Scientist: The target is a Bacteroidota acid phosphatase of the HAD superfamily, subfamily IIIB, possibly a single domain: MTISFDLDDTLIPGVKRFNTEPQTFLQKLCGIEKLRLGTIDLIQTLQAQGHTIFIYTTSFRKTRKIWWTFRSYGIKPDKIINQTIHEKILGENRKYYSKYPPAFAIDIHIDDSKGVEMEGNRFNFKTIIIAEDNPNWTEFILNTISA

The starting design is an antibody Fv: VH: DVQLQESGPSLVKPSQTLSLTCSVTGDSPYTLSWSWIRKFPGNRLEYMGYVALEGGSKYNPSLKSRISITRDTSKNQYYLDLNSVTTEDTATYYCANYALTYWGQGTLVTVSA VL: DIVLTQSPATLSVTPGNSVSLSCRASQSVSNYLHWYQQKSHESPRLLIKYASTRESGIPSRFRGRGRGTRFRLSINSVETEDFGMYFCQQSRRLPYTFGGGTKLEIK

The two are predicted to dock like this:
């Protein structure tokens, strides 16, 4: 299965707040963004189960920056889709969606936004929505994926 | 507002490659990724796979070594190739969008010596 | 593969009466279960998506319910245009799979 994750307010703190993975001194010195607690184990577990893991974000962060952020935590995403790539691939159709996972062969998209869930219902793509305050968010995802 | 139309031969010999084309007309947000489905005699439906807008494909494992689904965005067409067919591949073949909400009219392909 | 078992295979009904069709999955599909109608010489037509949401343009006499492994499609006050084949389809896991169908026919 190809599974994608949003960045801001899903895995990286923004407006929403949650506990984060510990950072090394070098990560802190280099200004590496904080990552939601449980992300490392979750992605490694999903990849060990044979899943392909993408990052799909509406931010304009360079894909190289996102890549190094995850690599600094020992994580190797299989593909990164930022807003620039989204707009290039969708072209004129980008006006219909904030995200369209099927254009990238993504089977399920994990996000924090109810708006993305509504788009998924309207345009028939699968989502898992995680709450800011769910301490069991990784278990919820693992159970939903394996169920 | 969207129409999908299958085309290709109605008769194919065993061991040959079955090749079908789906032509897409109309403008819709639902036409960004495309699927092939077949219906065997006896009303059994089988999902064959899809091709994504960015070009990636996902196939039914039962067809994995024999199937190719590709696209040509400049022609608004996508294609099914099924290699090494047998009589058990005789079916009505449908193209559809990713969500399976728009379907072509179907084309019967008979595999017979 | 996720096997979808539909029952009954054939359902005879007098127009105006109501019916219920069953679909059972070999493992949980959550709410990723969809219902299609196919009349003779036509392509499948989506009726219900995500177990219970009617597709645009589908009459309100069609209702879906269920979650997990057990699903039902109800048709209140069957009309003559409702006769044909009905299939359930799961989109929880690739390959997507279809049930064997229920034929709805005039009694």
């Amino acid at each position: 299965m190809t599974i994608s994750f949003d960045l801001d307010d899903t895995l990286i703190p923004g407006v929403k707040r949650f506990n984060t993975e510990p950072q090394t001194f070098l990560q802190k010195l280099c200004g590496i963004e904080k990552l939601r607690l449980g992300t490392i184990d979750l992605i490694q577990t999903l990849q060990a189960q044979g899943h392909t893991i993408f990052i799909y974000t509406t931010s304009f962060r360079k894909t190289r920056k996102i890549w190094w952020t995850f690599r600094s935590y020992g994580i190797k995403p299989d593909k990164i889709i930022n807003q620039t790539i989204h707009e290039k691939i969708l072209g004129e159709n980008r006006k219909y969606y904030s995200k369209y996972p099927p254009a990238f062969a993504i089977d399920i998209h994990i996000d924090d936004s109810k708006g993305v869930e509504m788009e998924g219902n309207r345009f028939n793509f699968k989502t898992i929505i995680i709450a800011e305050d769910n301490p069991n968010w990784t278990e919820f995802i693992l159970n939903t994926i394996s169920a | 507002d969207v129409q999908l139309q299958e085309s290709g031969p109605s008769l194919v010999k065993p061991s040959q490659t079955l090749s079908l084309t789906c032509s897409v007309t109309g403008d819709s947000p639902y036409t960004l990724s495309w699927s092939w489905i077949r219906k065997f005699p006896g009303n059994r439906l089988e999902y064959m796979g899809y091709v994504a807008l960015e070009g990636g494909s996902k196939y039914n494992p039962s067809l994995k070594s024999r199937i190719s689904i590709t696209r040509d965005t400049s022609k608004n067409q996508y294609y099914l190739d099924l290699n090494s067919v047998t009589t058990e591949d005789t079916a009505t073949y449908y193209c559809a969008n990713y969500a399976l909400t728009y379907w072509g009219q179907g084309t019967l392909v008979t595999v017979s010596a | 593969d996720i096997v979808l078992t539909q029952s009954p295979a054939t359902l005879s009904v007098t127009p105006g009466n109501s019916v219920s069709l069953s679909c059972r999955a070999s493992q949980s599909v959550s709410n990723y279960l969809h219902w299609y109608q196919q009349k003779s010489h036509e392509s499948p037509r989506l009726l219900i998506k995500y177990a219970s949401t009617r597709e645009s343009g589908i009459p309100s006499r069609f209702r879906g319910r269920g979650r997990g492994t057990r699903f039902r499609l109800s048709i209140n006050s069957v009309e003559t245009e409702d006769f044909g084949m009905y299939f359930c389809q799961q989109s929880r896991r690739l390959p997507y799979t279809f049930g064997g169908g229920t034929k709805l026919e005039i009694k």

How does it sit?

Colleague: Every structure and outcome here is a computed prediction, with no affinity measured. H: and L: mark the heavy and light chains, unprefixed residues are the target's, and numbering is sequential along each chain.

CDR-H1 lies against an aromatic patch of Tyr96, Tyr97, Tyr100 and Phe123. CDR-H2 covers Ile89 and Ala103 through Ala105, with salt bridges to Lys79 and Asp107. CDR-H3 meets Pro102 and Asn124, while the light chain reaches Asn124, Lys126 and the target's C-terminus.

Scientist: The first round is H:Thr31Lys + H:Ser33Pro. The threonine has no stable contact, and the serine hydrogen-bonds to the Pro102 backbone. What happens?

Colleague: Predicted binding is stronger, so this becomes the baseline. H:Pro33 rests against Tyr100 and Pro102, while H:Lys31 grazes Asn93. H:Asp27 gains contacts with Lys95 and Tyr96, though H:Leu32 and H:Tyr50 lose some packing. Proline's nonpolar ring plausibly suits the target's rings, but neither mutation is tested alone.

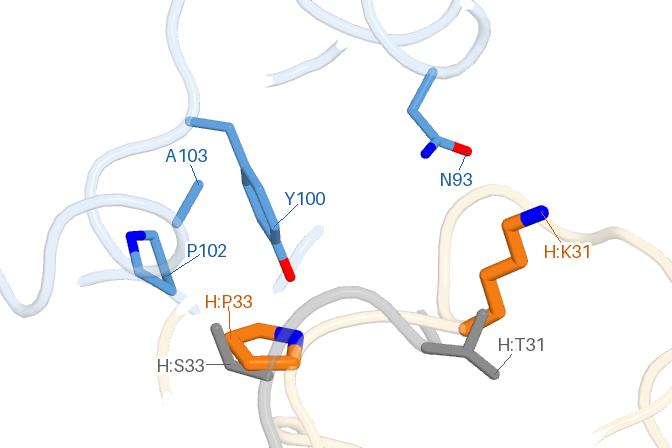
H:Thr31Lys + H:Ser33Pro near Asn93, Tyr100 and Pro102, with old side chains gray, new ones orange and target residues blue. These views use one predicted model apiece and draw its polar contacts as dashes; some don't hold up in repeat predictions, and the text doesn't count them.

Scientist: What about H:Ser28Gly + H:Tyr50Arg + L:Arg93Tyr? The serine brushes Tyr96, the tyrosine brushes Pro102, Ala105 and Ile106, and the arginine hydrogen-bonds to the target's C-terminal backbone.

Colleague: That scores below the baseline. H:Gly28 makes a backbone hydrogen bond to Tyr96 and H:Arg50 a salt bridge to Asp107, but L:Tyr93 finds no lasting partner. Losing the C-terminal bonds, along with some heavy-chain packing, may outweigh the gains.

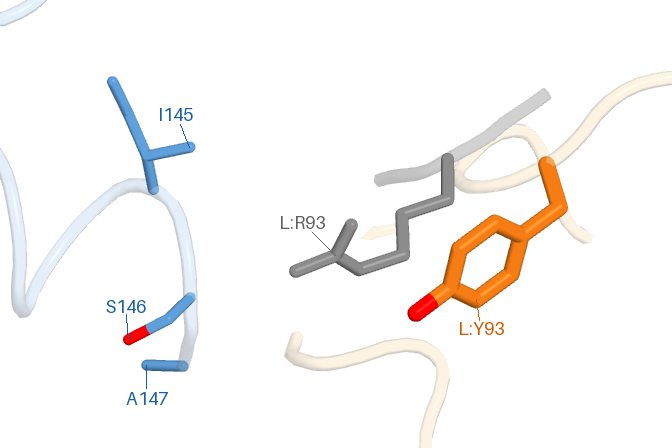
L:Arg93Tyr beside Ile145, Ser146 and Ala147.

Scientist: And H:Leu32Pro + H:Leu53Asp? H:Leu32 touches Asn93 and bonds through its backbone to Tyr100. H:Leu53 lies against Ile89 and Ala103, pairing backbones with the latter.

Colleague: Predicted binding is weaker. H:Pro32 only skims Tyr100, and H:Asp27 lets go of Lys95 and Tyr96. H:Asp53 keeps leucine's contacts but puts a charge against nonpolar side chains. Either mutation could be responsible.

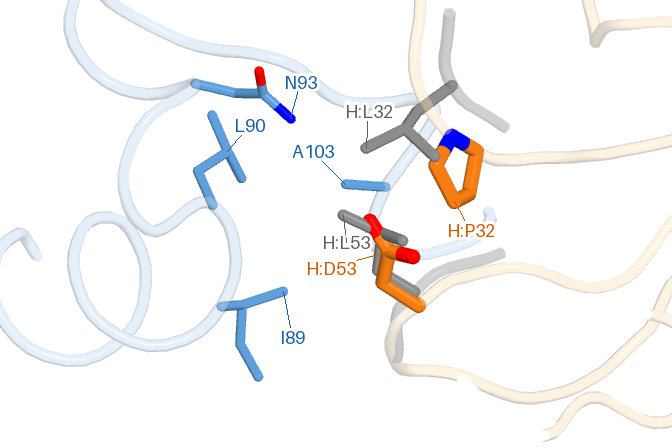
H:Leu32Pro + H:Leu53Asp with Ile89, Leu90, Asn93 and Ala103.

Scientist: How does L:Arg92Asn fare? The arginine hydrogen-bonds to the backbones of Thr144 and Ala147.

Colleague: It scores about level, and the baseline stays. L:Asn92 bonds to Lys126 instead, while L:Ser91 loses its bond to that lysine. This looks like an even exchange of polar contacts.

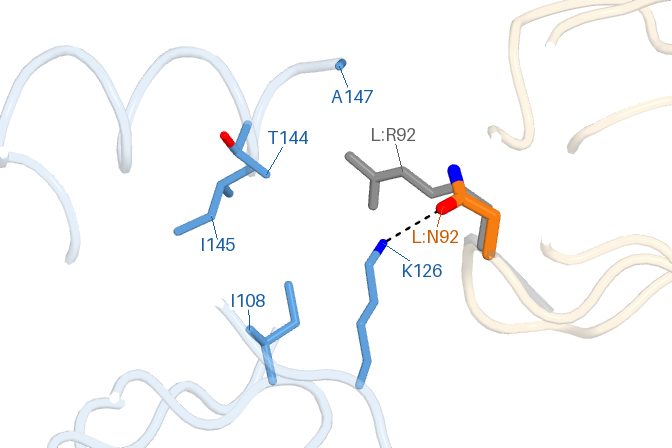
L:Arg92Asn near Lys126, Thr144 and Ala147.

Scientist: Next is H:Tyr30Ile + H:Lys58Phe. The tyrosine leans on Phe123 and bonds to the Arg122 backbone. The lysine bonds to Thr2 and Ala105 and forms a salt bridge with Asp107.

Colleague: Predicted binding is far weaker, and the antibody cannot be placed reliably. Neither new side chain can make those polar bonds, which is a possible cause.

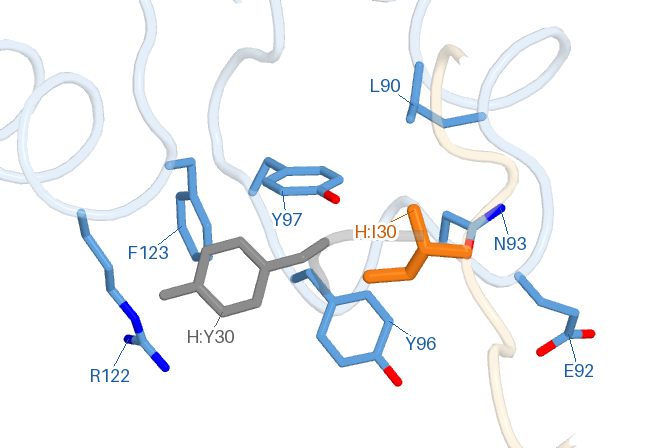
H:Tyr30Ile overlaid on the earlier design's pose, near Tyr96, Arg122 and Phe123.

Scientist: What of H:Tyr50Phe + L:Tyr50Phe? The heavy-chain tyrosine lightly touches Pro102, Ala105 and Ile106. The light-chain one meets Asn121 and hydrogen-bonds to Asn124.

Colleague: Predicted binding is essentially unchanged, and neither is kept. H:Phe50 settles against Ala105 and L:Phe50 against Asn121 and Asn124, both of which gain hydrogen bonds from L:Lys49. The hydroxyls seem dispensable, perhaps because that lysine compensates.

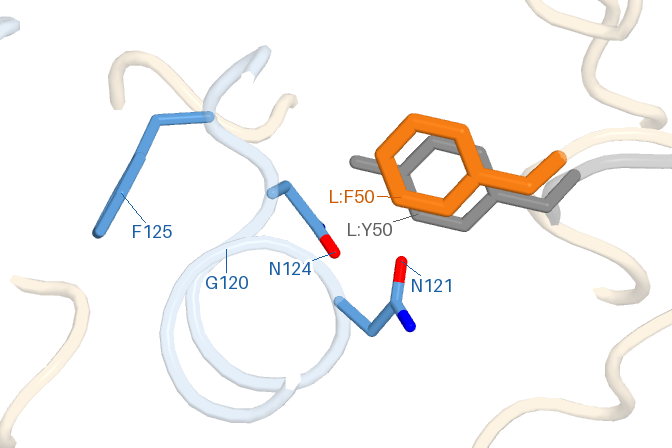
L:Tyr50Phe beside Asn121 and Asn124.

Scientist: Then H:Glu54Thr + H:Ser57Thr + H:Ala99Gly? The glutamate forms a salt bridge with Lys79, touches Ile89 and Phe104, and pairs backbones with Ala103. The serine has no regular partner, and the alanine meets Asn124.

Colleague: This scores above the baseline and replaces it. H:Thr54 gives up the salt bridge but retains the rest, and H:Ala52 gains packing against Phe104. H:Thr57 stays off the target, and H:Gly99 just reaches Asn124. A smaller, neutral residue may suit the nonpolar surface by Ile89, though the credit belongs to the set.

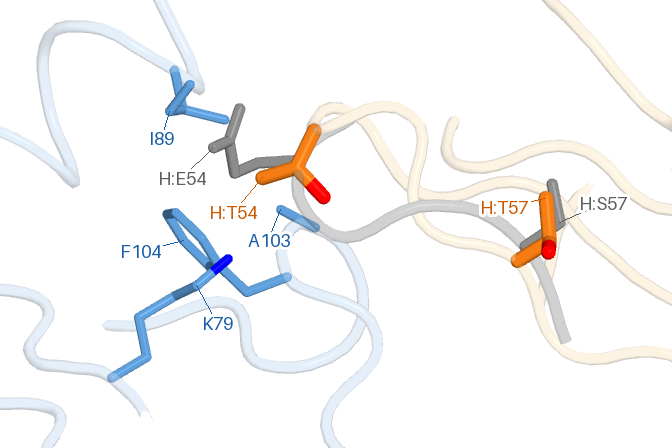
H:Glu54Thr + H:Ser57Thr with Lys79, Ile89, Ala103 and Phe104.

Scientist: How about H:Pro29Leu + L:Tyr96His? The proline nestles among Tyr96, Tyr97 and Phe123, with a backbone bond to Tyr97. L:Tyr96 grazes Lys126.

Colleague: The pair weakens predicted binding. L:His96 still grazes Lys126, but H:Leu29 only brushes Tyr97, and H:Asp27 loses Tyr96, although H:Leu32 gains packing against Tyr100. Compact proline probably fits the aromatic patch better.

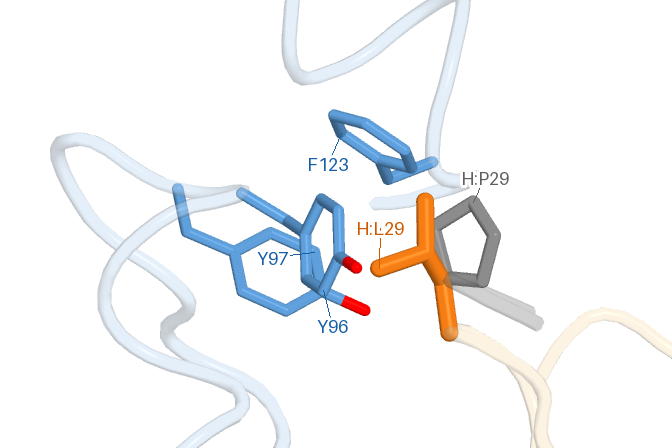
H:Pro29Leu with Tyr96, Tyr97 and Phe123.

Scientist: This round has H:Leu32Pro alone. The leucine still touches Asn93 and bonds through its backbone to Tyr100.

Colleague: It scores far below the baseline. The Tyr100 bond survives, but the Asn93 packing goes, as it did with the earlier proline here. That seems a small loss for such a drop, so proline may also strain the loop.

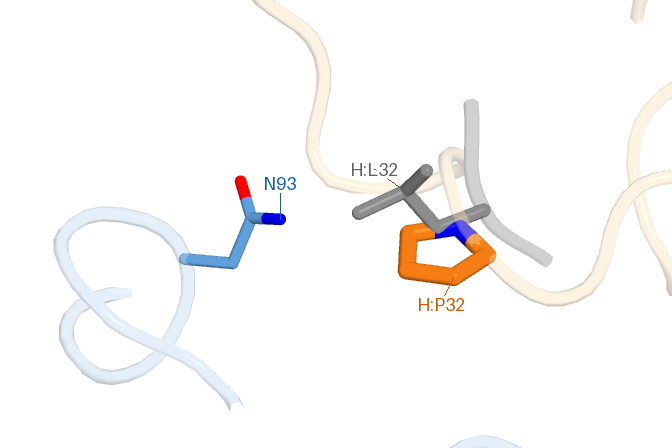
H:Leu32Pro beside Asn93.

Scientist: And H:Tyr30Asp + H:Lys31Gln? The tyrosine lies against Arg122 and Phe123, bonding to the former's backbone, while the lysine skims Asn93.

Colleague: Predicted binding is much weaker. H:Asp30 holds no contact, H:Gln31 only brushes Asn93 and nearby residues, and H:Asp27 loses Tyr96. Both rounds replacing H:Tyr30 fall sharply, suggesting its ring and hydroxyl matter, though neither isolates it.

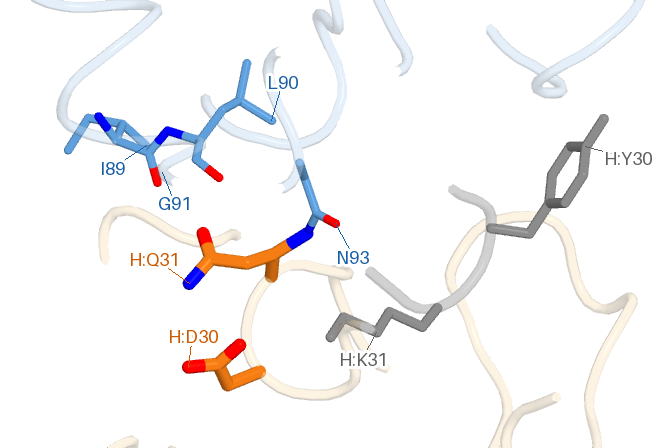
H:Tyr30Asp + H:Lys31Gln near Ile89, Leu90 and Asn93, with the old binder overlaid on the new pose.

Scientist: What comes of L:Val29Ile + L:Arg92Asn + L:Tyr96Phe? The valine has no stable contact, the arginine bonds to Lys126, Thr144 and Ala147, and the tyrosine grazes Lys126.

Colleague: Together they score far below the baseline. L:Asn92 bonds only to Lys126, and the other two hold no contact. The light chain gains bonds to Asn121 and Asn124, but CDR-H1 loses contacts with Tyr96 and Phe123. Since L:Arg92Asn alone was neutral earlier, the combination may be shifting the antibody on the aromatic patch.

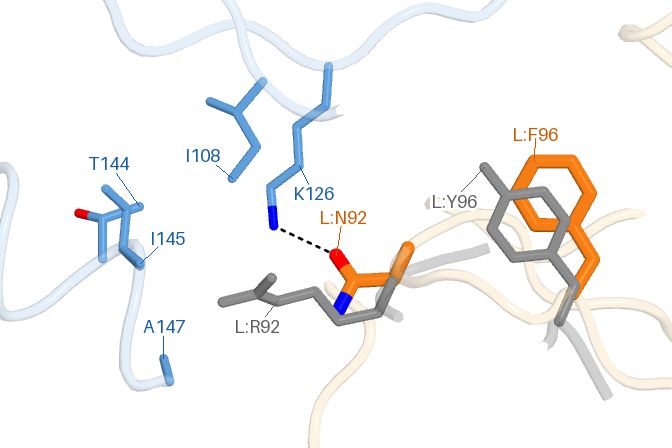
L:Arg92Asn + L:Tyr96Phe near Lys126, Thr144 and Ala147.

Scientist: What about H:Gly56Ala, where the glycine just reaches Ala105?

Colleague: Predicted binding is stronger, giving a new baseline. Alanine touches Ala105 just as lightly, so the contacts do not explain the gain. It might steady the loop by restricting the backbone.

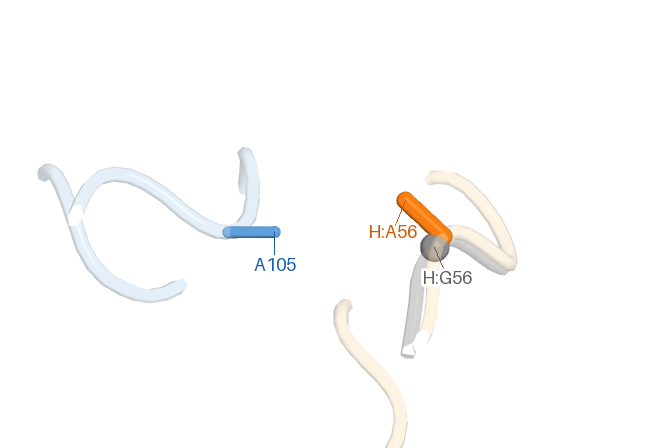
H:Gly56Ala beside Ala105.

Scientist: Next is H:Tyr50Ile + H:Leu53Ile. The tyrosine now rests on Ala105, and the leucine covers Ile89, Leu90 and Ala103.

Colleague: That scores far below the baseline. H:Ile50 loses touch with the target. H:Ile53 keeps Ile89 and Ala103, including the backbone bond, but loses Leu90. Isoleucine branches close to the backbone, so shape and reach may matter beyond being nonpolar.

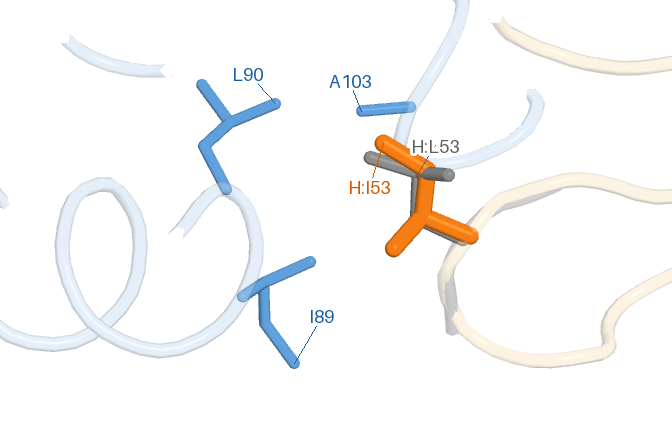
H:Leu53Ile with Ile89, Leu90 and Ala103.

Scientist: And H:Pro29Met + H:Leu53Phe + L:Tyr32Phe? The proline sits in the aromatic patch, the leucine on Ile89, Leu90 and Ala103, and the tyrosine against Lys126.

Colleague: Predicted binding is far weaker, with no trustworthy placement from which to read contacts. The larger heavy-chain residues may not fit, but the cause is unresolved.

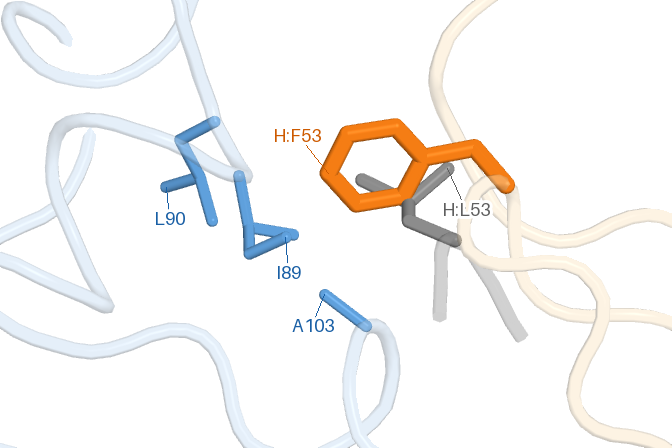
H:Leu53Phe with Ile89, Leu90 and Ala103.

Scientist: How does H:Pro33Tyr + H:Lys58Arg + L:Tyr32Arg do? The proline meets Tyr100 and Pro102, the lysine engages Thr2, Ala105 and Asp107, and the tyrosine lies against Lys126.

Colleague: It scores far below the baseline, and the binding arrangement is uncertain. H:Arg58 preserves the charge, but H:Tyr33 could crowd the interface and L:Arg32 could repel Lys126.

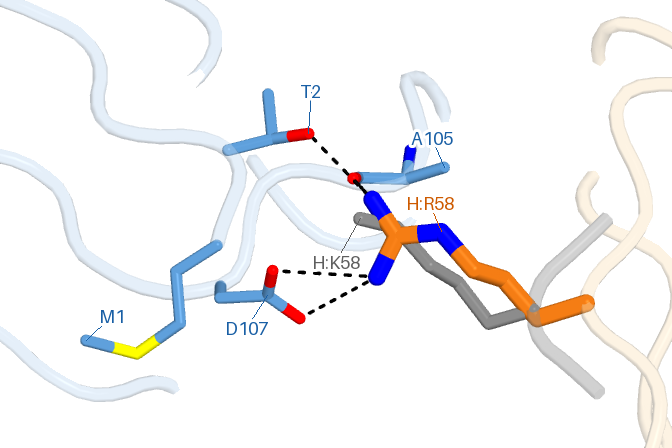
H:Lys58Arg near Thr2, Ala105 and Asp107.

Scientist: Which design is best overall?

Colleague: The one carrying H:Thr31Lys + H:Ser33Pro + H:Glu54Thr + H:Gly56Ala + H:Ser57Thr + H:Ala99Gly. It scores far above the start, with a confidently predicted interface: VH: DVQLQESGPSLVKPSQTLSLTCSVTGDSPYKLPWSWIRKFPGNRLEYMGYVALTGATKYNPSLKSRISITRDTSKNQYYLDLNSVTTEDTATYYCANYGLTYWGQGTLVTVSA VL: DIVLTQSPATLSVTPGNSVSLSCRASQSVSNYLHWYQQKSHESPRLLIKYASTRESGIPSRFRGRGRGTRFRLSINSVETEDFGMYFCQQSRRLPYTFGGGTKLEIK

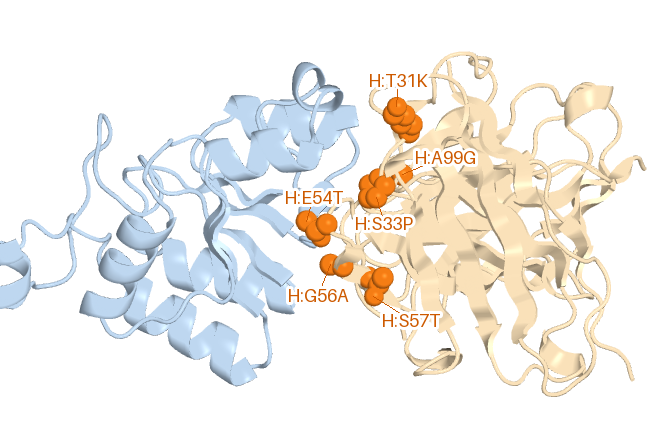
The final complex, with the target pale blue, the binder pale orange and side chains that differ from the start as orange spheres.

Scientist: So what does this target want?

Colleague: The predictions favor closely fitting rings at the aromatic patch: H:Pro29 among Tyr96, Tyr97 and Phe123, H:Tyr30 on Phe123, and H:Pro33 against Tyr100 and Pro102. Beside them, H:Asp27 bonds to Tyr96 and H:Leu32 meets Asn93.

In CDR-H2 they favor an aromatic ring at H:50, leucine at H:53 and a small neutral residue at H:54, the last two pairing backbones with Ala103. Alanine is preferred to glycine at H:56, and H:Lys58 supplies a positive charge for Asp107. The light chain adds contacts at Asn124, Lys126 and the C-terminus, where some exchange of hydrogen bonds is tolerated.

They disfavor proline at H:32 most clearly. With less certainty, because the mutations come in groups, they also disfavor longer side chains at H:29, losing the ring at H:30 or H:50, adding charge or changing shape at H:53, and replacing H:Lys58.